User: The target is the DprA winged helix domain-containing protein from Bacteroidales, possibly just one domain of it.

Target sequence: MNYANLDRLKILDYLERCGNEASVIDIITYSGAEKLRVYSLITKMELNGEIKVLERTSFGAPTYVKII

Starting 94-residue minibinder: MKRIKEFEVKPGENLQYPLDKDNIYLIVDAWDEDDDETLFIAINLKTGEMKAKVYKASKGDGEVYLDFGNYKVHAKVKKEKDGVKVKVEVYEKQ

Here is the predicted structure of the unmutated complex.
Amino acid sequence: MNYANLDRLKILDYLERCGNEASVIDIITYSGAEKLRVYSLITKMELNGEIKVLERTSFGAPTYVKII
Amino acid sequence: MKRIKEFEVKPGENLQYPLDKDNIYLIVDAWDEDDDETLFIAINLKTGEMKAKVYKASKGDGEVYLDFGNYKVHAKVKKEKDGVKVKVEVYEKQ
Repeated sequence: MNYANLDRLKILDYLERCGNEASVIDIITYSGAEKLRVYSLITKMELNGEIKVLERTSFGAPTYVKII
Repeated sequence: MKRIKEFEVKPGENLQYPLDKDNIYLIVDAWDEDDDETLFIAINLKTGEMKAKVYKASKGDGEVYLDFGNYKVHAKVKKEKDGVKVKVEVYEKQ
């Protein structure tokens, strides 16, 4: 799964550059990761304990995350 | 309700299926040897609505149901040697 692994690293690299936390909009805009894959990777990393979702829309989508 | 889509996700695949042209997607991340969880996500990119469900490998074979907007998703998860195979049926409310 080359693209998913690459996008995971892009998300984590961007978060580290931003002081370990950032908005999901900024991750989508600046990390280089694919938009839909950002949502699936954030969900998976949250389940694995790698990140924490600090904010969500009232409809469920994550909006702000941090590295644990 | 009317079945509008039927597809299969192989072990280790991460598939994104449009349920609506540019707004609503179903994402299925089928478990493989390196994982023990299958992830189902429905997301509306226009509104930011999202639902996620997790199916643990420890449950063995089973079924997952997910309601999202006008869609109902029914998935059958079958454990195989190298992960899980997921058969997905999508229905649209009339």

Where does the binder sit?

Reply: It covers the target helix running from K35 to N48 and the loop from T57 to P62. Binder strands lie across the helix, while binder G48 and M50 form backbone hydrogen bonds with the loop. All structures and binding outcomes here are computed, not measured.

User: What does N14→Y do in the binder's second strand?

Reply: It is predicted to boost binding, and the mutant becomes the incumbent, the design that further mutations build on. N14 only grazes target S40, whereas tyrosine rests against both R37 and S40. Its broad ring probably covers helix surface that asparagine cannot reach.

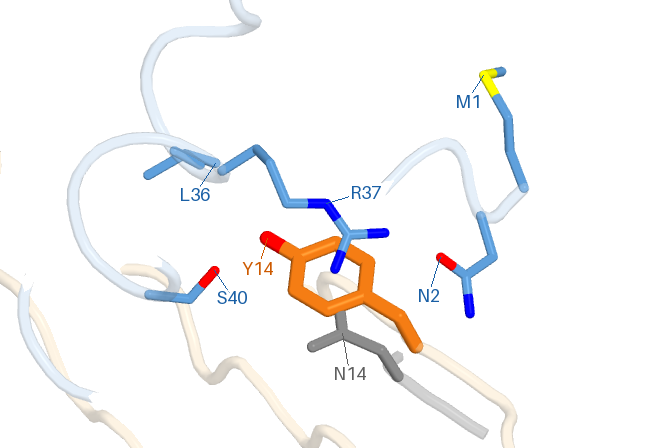
N14→Y beside target L36, R37 and S40, with the old side chain gray, the new one orange and target residues blue. In every panel, a dashed line is a polar contact in that particular model; the text counts only contacts that most of the models share.

User: And W31→Y?

Reply: Computed binding is essentially unchanged, so W31 stays. This loop tryptophan leans on target K44, while tyrosine finds no lasting contact, suggesting that the packing adds little in this design.

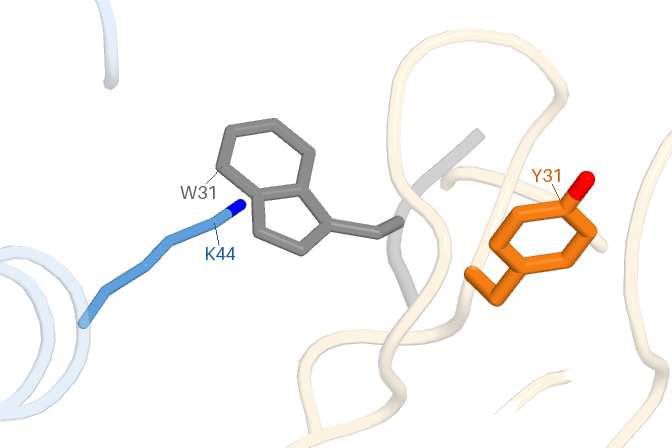
W31→Y beside target K44.

User: What about I27→Y?

Reply: This mutant is a far poorer predicted binder and is dropped. I27, in strand 3, nestles against target L36 and S40. With tyrosine, no reliable bound arrangement emerges, possibly because the ring is too large for that space.

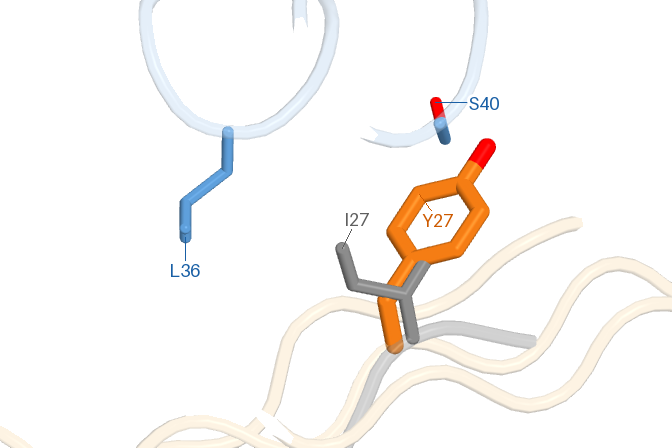
I27→Y with target L36 and S40.

User: How does Q16→P + D29→E + L39→F + M50→I fare?

Reply: Computed binding goes down sharply, and the incumbent stays. In the incumbent, Q16 hydrogen-bonds to target E34, D29 forms a salt bridge with K44, L39 meets T43, and M50 lies against A61 and P62. The mutant cannot be placed with confidence. Proline may disrupt strand 2, but no single mutation can be blamed.

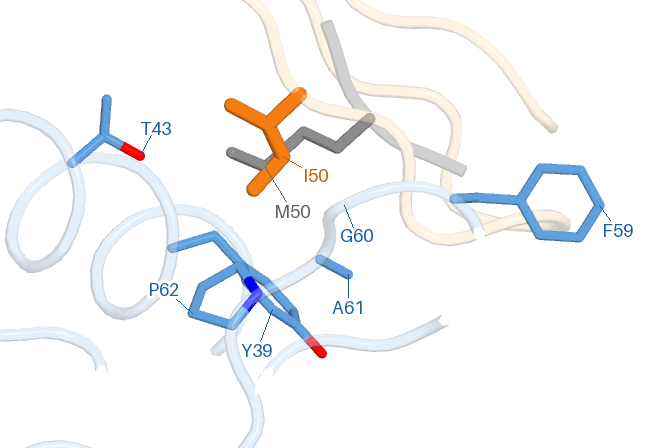
M50→I among target Y39, F59, A61 and P62.

User: What happens with Q16→E?

Reply: Predicted binding holds about level, so Q16 remains. Both side chains touch target L36, but glutamate trades the hydrogen bond to target E34 for a pairing of negative charges, apparently at little cost.

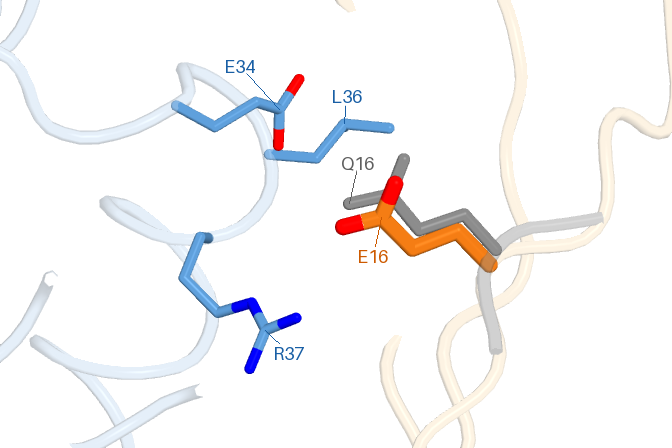
Q16→E near target E34, L36 and R37.

User: And Q16→V + Y25→L + T47→Y + E49→M?

Reply: The mutant is predicted to bind far more weakly and is set aside. Binder Q16 and Y25 normally contact target L36, while E49 and, marginally, T47 meet F59. Altering both patches may remove too much support, though there is no trustworthy complex to inspect.

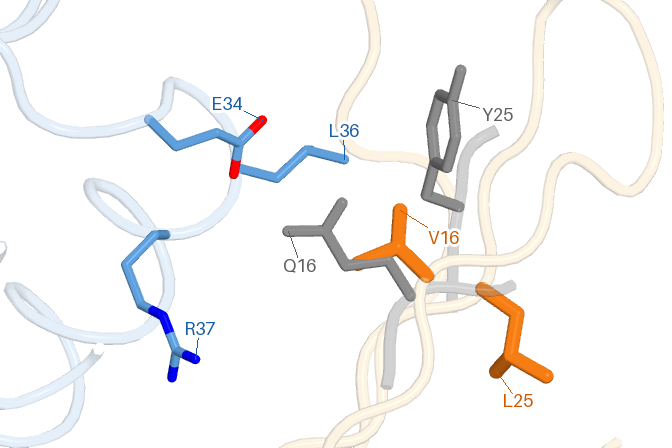
Q16→V + Y25→L overlaid on the earlier pose, near target E34, L36 and R37.

User: What comes of A30→D + T47→I + L66→F?

Reply: It is a better predicted binder, and all three mutations carry forward. Loop residue I47 brushes target T57 as well as F59, whose ring may prefer a nonpolar neighbor. Strand positions 30 and 66 make no persistent target contact before or after.

Elsewhere, hydrogen bonds appear from the binder's G12 backbone to target R37, from Y14 to E34 and from D29 to S40. Binder Q16 loses its bond to E34, and I27 and V54 ease away from S40 and L47, respectively. The credit belongs to the set.

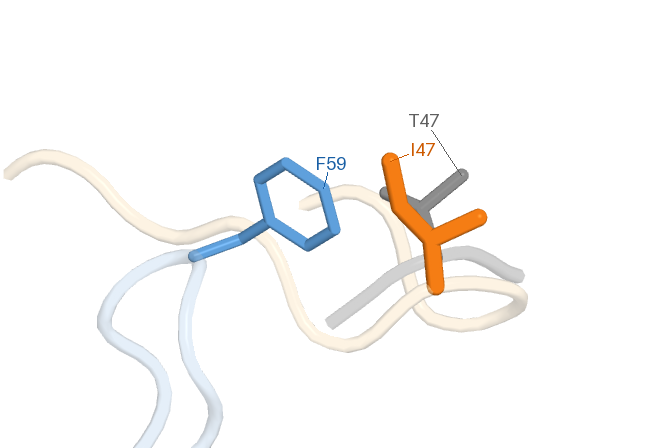
T47→I beside target F59.

User: How about Y14→Q + D29→W + A52→Y?

Reply: These are predicted to diminish binding greatly, and none is kept. Binder Y14 engages target E34 and R37, D29 now pairs with R37 and S40, and A52 skims T43. The mutant has no convincing docked position. Losing a ring and a charge while adding bulk near the helix could all contribute.

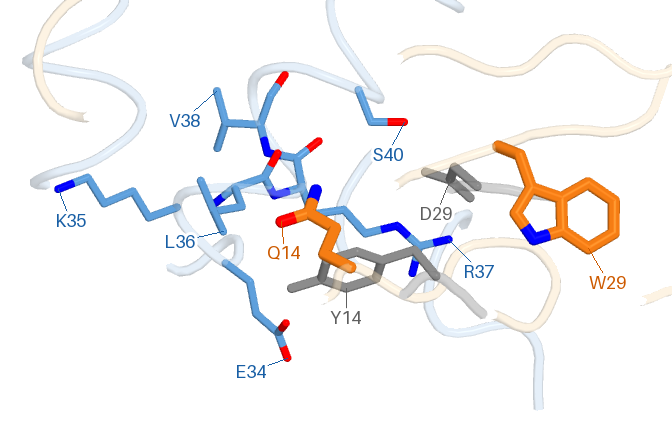
Y14→Q + D29→W overlaid on the earlier pose, with target E34, R37 and S40.

User: And I27→N + W31→E + V54→W?

Reply: Computed binding drops steeply, leaving the incumbent in place. Binder I27 contacts target L36, W31 covers L41 and K44, and V54 just reaches L47. Polar replacements at 27 and 31 plausibly sacrifice nonpolar packing, but the mutant's placement is too uncertain to tell.

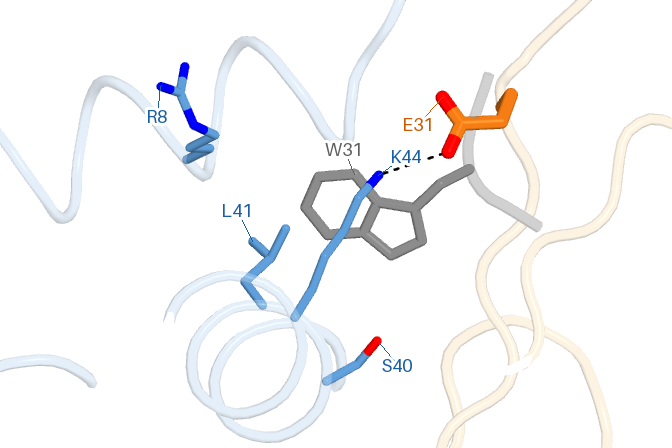
W31→E near target S40, L41 and K44.

User: What does G12→Y + I43→V + L45→F + E49→W give?

Reply: A much poorer predicted binder, which is discarded. The backbone of binder G12 bonds to target A4 and R37, I43 and L45 share Y39, and E49 rests on F59. Tyrosine might distort the glycine's loop, though without a dependable complex the cause stays open.

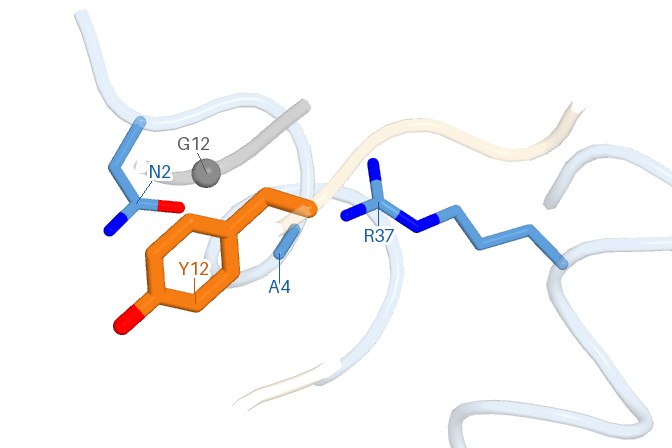
G12→Y overlaid on the earlier pose, near target N2, A4 and R37.

User: And E13→D + D29→E + L45→F + I47→S?

Reply: This mutant is predicted to bind much more weakly, so the incumbent stands. Binder E13, through its backbone, and D29 hold target R37. L45 fits against K35, L36 and Y39, and I47 lightly touches the target loop. No clear binding mode emerges. Phenylalanine could crowd the helix, or the longer glutamate could misplace its charge.

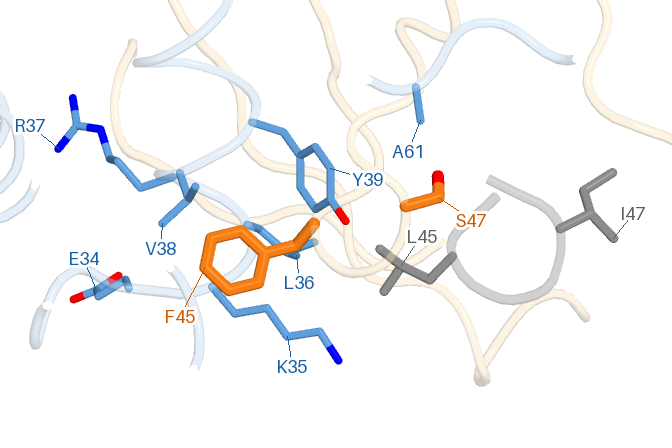
L45→F + I47→S overlaid on the earlier pose, with target K35, L36, Y39 and A61.

User: What does Q16→E do on the current incumbent?

Reply: Here computed binding goes up, and E16 is adopted. It still touches target L36 and sits near the like-charged E34, while the hydrogen bonds gained earlier by binder G12, Y14 and D29 disappear. These contacts do not explain the gain. The mutation's effect evidently depends on the surrounding sequence.

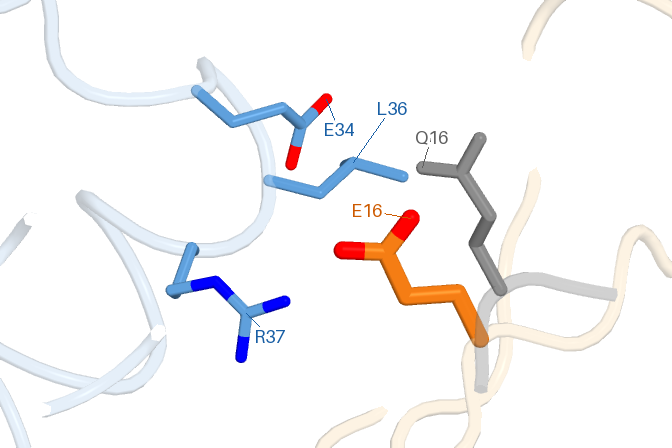
Q16→E beside target E34, L36 and R37.

User: How does W31→M + I41→Y + I43→W do?

Reply: Predicted binding falls a long way, and the mutant is rejected. In strand 4, I41 presses on target S40 and T43, and I43 on Y39, while loop residue W31 meets K44. Large rings may push the strand off the helix, although the mutant's position is unresolved.

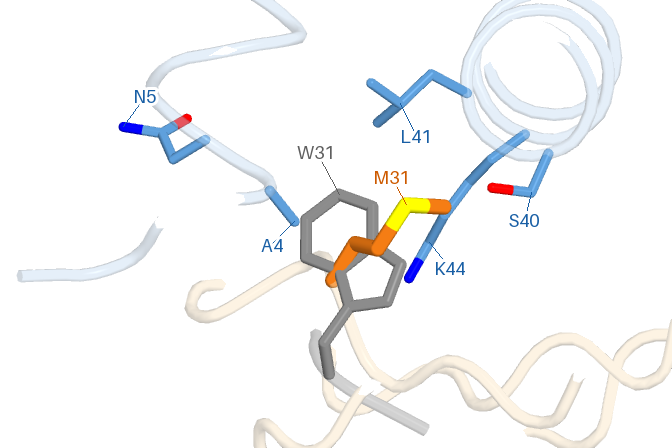
W31→M near target S40, L41 and K44.

User: And T38→L + V54→L + V88→L?

Reply: It is a poorer predicted binder and is not retained. Position 54 loses its faint contact with target L47, and strand positions 38 and 88 stay off the interface. Binder Y14 and D29 actually gain contacts, so the interface offers no clear explanation.

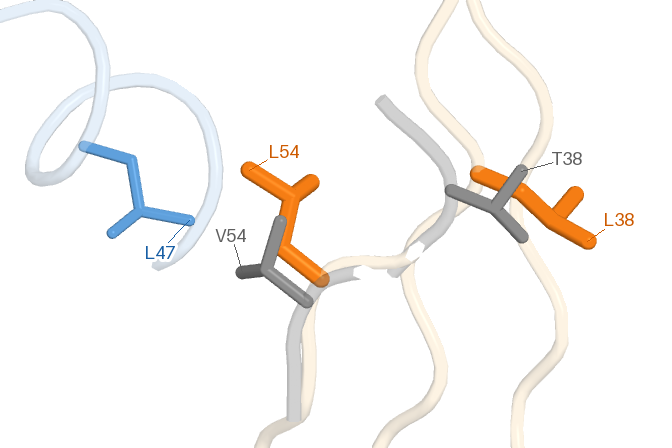
V54→L + T38→L with target L47.

User: What about M1→Q + T38→L + F68→I + E80→K?

Reply: The mutant is predicted to bind more tightly and becomes the incumbent. None of these positions steadily contacts the target, before or after. However, binder D29 and L39 gain packing against target K44, I47 settles onto F59, and E16 is no longer close to E34. The benefit seems indirect and cannot be assigned to one mutation.

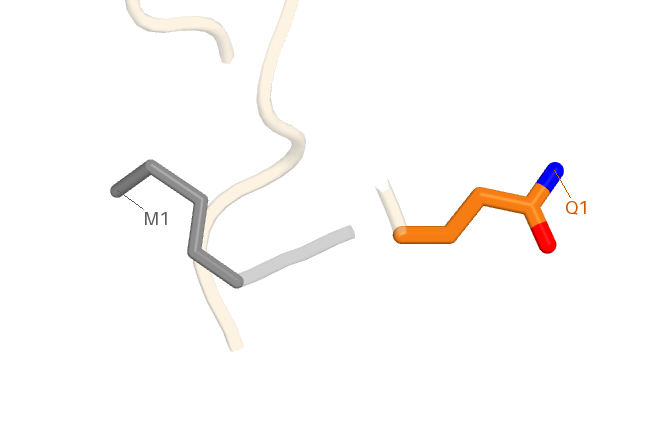
M1→Q with the old binder overlaid on the new pose and no target residue near enough to draw.

User: And I41→F?

Reply: It is predicted to diminish binding severely, so I41 stays. Isoleucine sits on target S40 and T43, whereas phenylalanine meets Y39 and S40. Binder Y14 also loses its packing on R37, and E16 on L36, suggesting that the ring shifts the sheet against the helix.

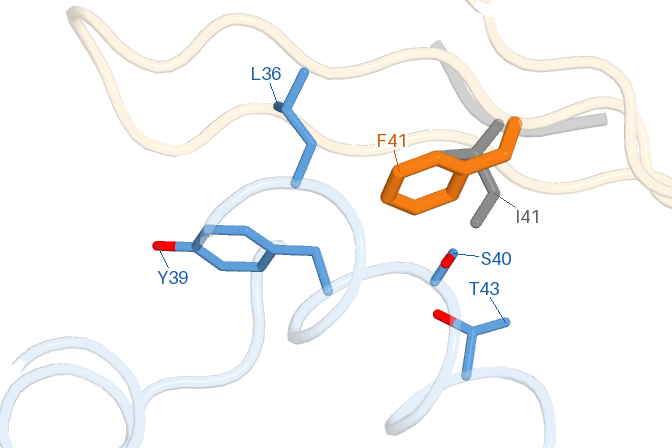
I41→F among target L36, Y39, S40 and T43.

User: Which design comes out best overall?

Reply: The one carrying M1→Q + N14→Y + Q16→E + A30→D + T38→L + T47→I + L66→F + F68→I + E80→K. It is a far better predicted binder than the start, with a confidently modelled interface.

Final sequence: QKRIKEFEVKPGEYLEYPLDKDNIYLIVDDWDEDDDELLFIAINLKIGEMKAKVYKASKGDGEVYFDIGNYKVHAKVKKKKDGVKVKVEVYEKQ

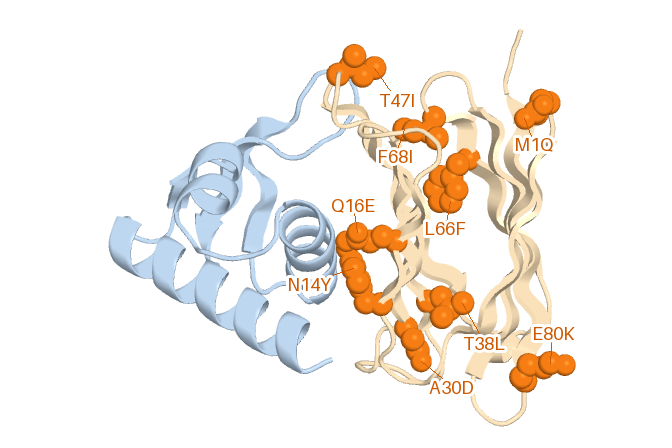
The final complex, with the target pale blue, the binder pale orange and side chains that differ from the start as orange spheres.

User: What does this target want from a binder?

Reply: The predictions favor a sheet of aliphatic side chains against the target helix: binder I27 on L36, L39 and I41 around T43, and I43 with the neighboring loop's L45 on Y39. Around these, they favor tyrosine at 14 against target R37, Y25 and E16 on L36 (the glutamate helping only in context), and D29 pairing with K44. W31 also covers K44, though tyrosine does about as well where tested. At the target loop, the best model keeps backbone hydrogen bonds from binder G48 and M50, with I47 and E49 against F59.

The clearest things to avoid are tyrosine at 27 and phenylalanine at 41, each of which alone sharply lowers predicted binding. Replacing several interface residues at once also fares badly, though those mutants leave the individual causes unknown.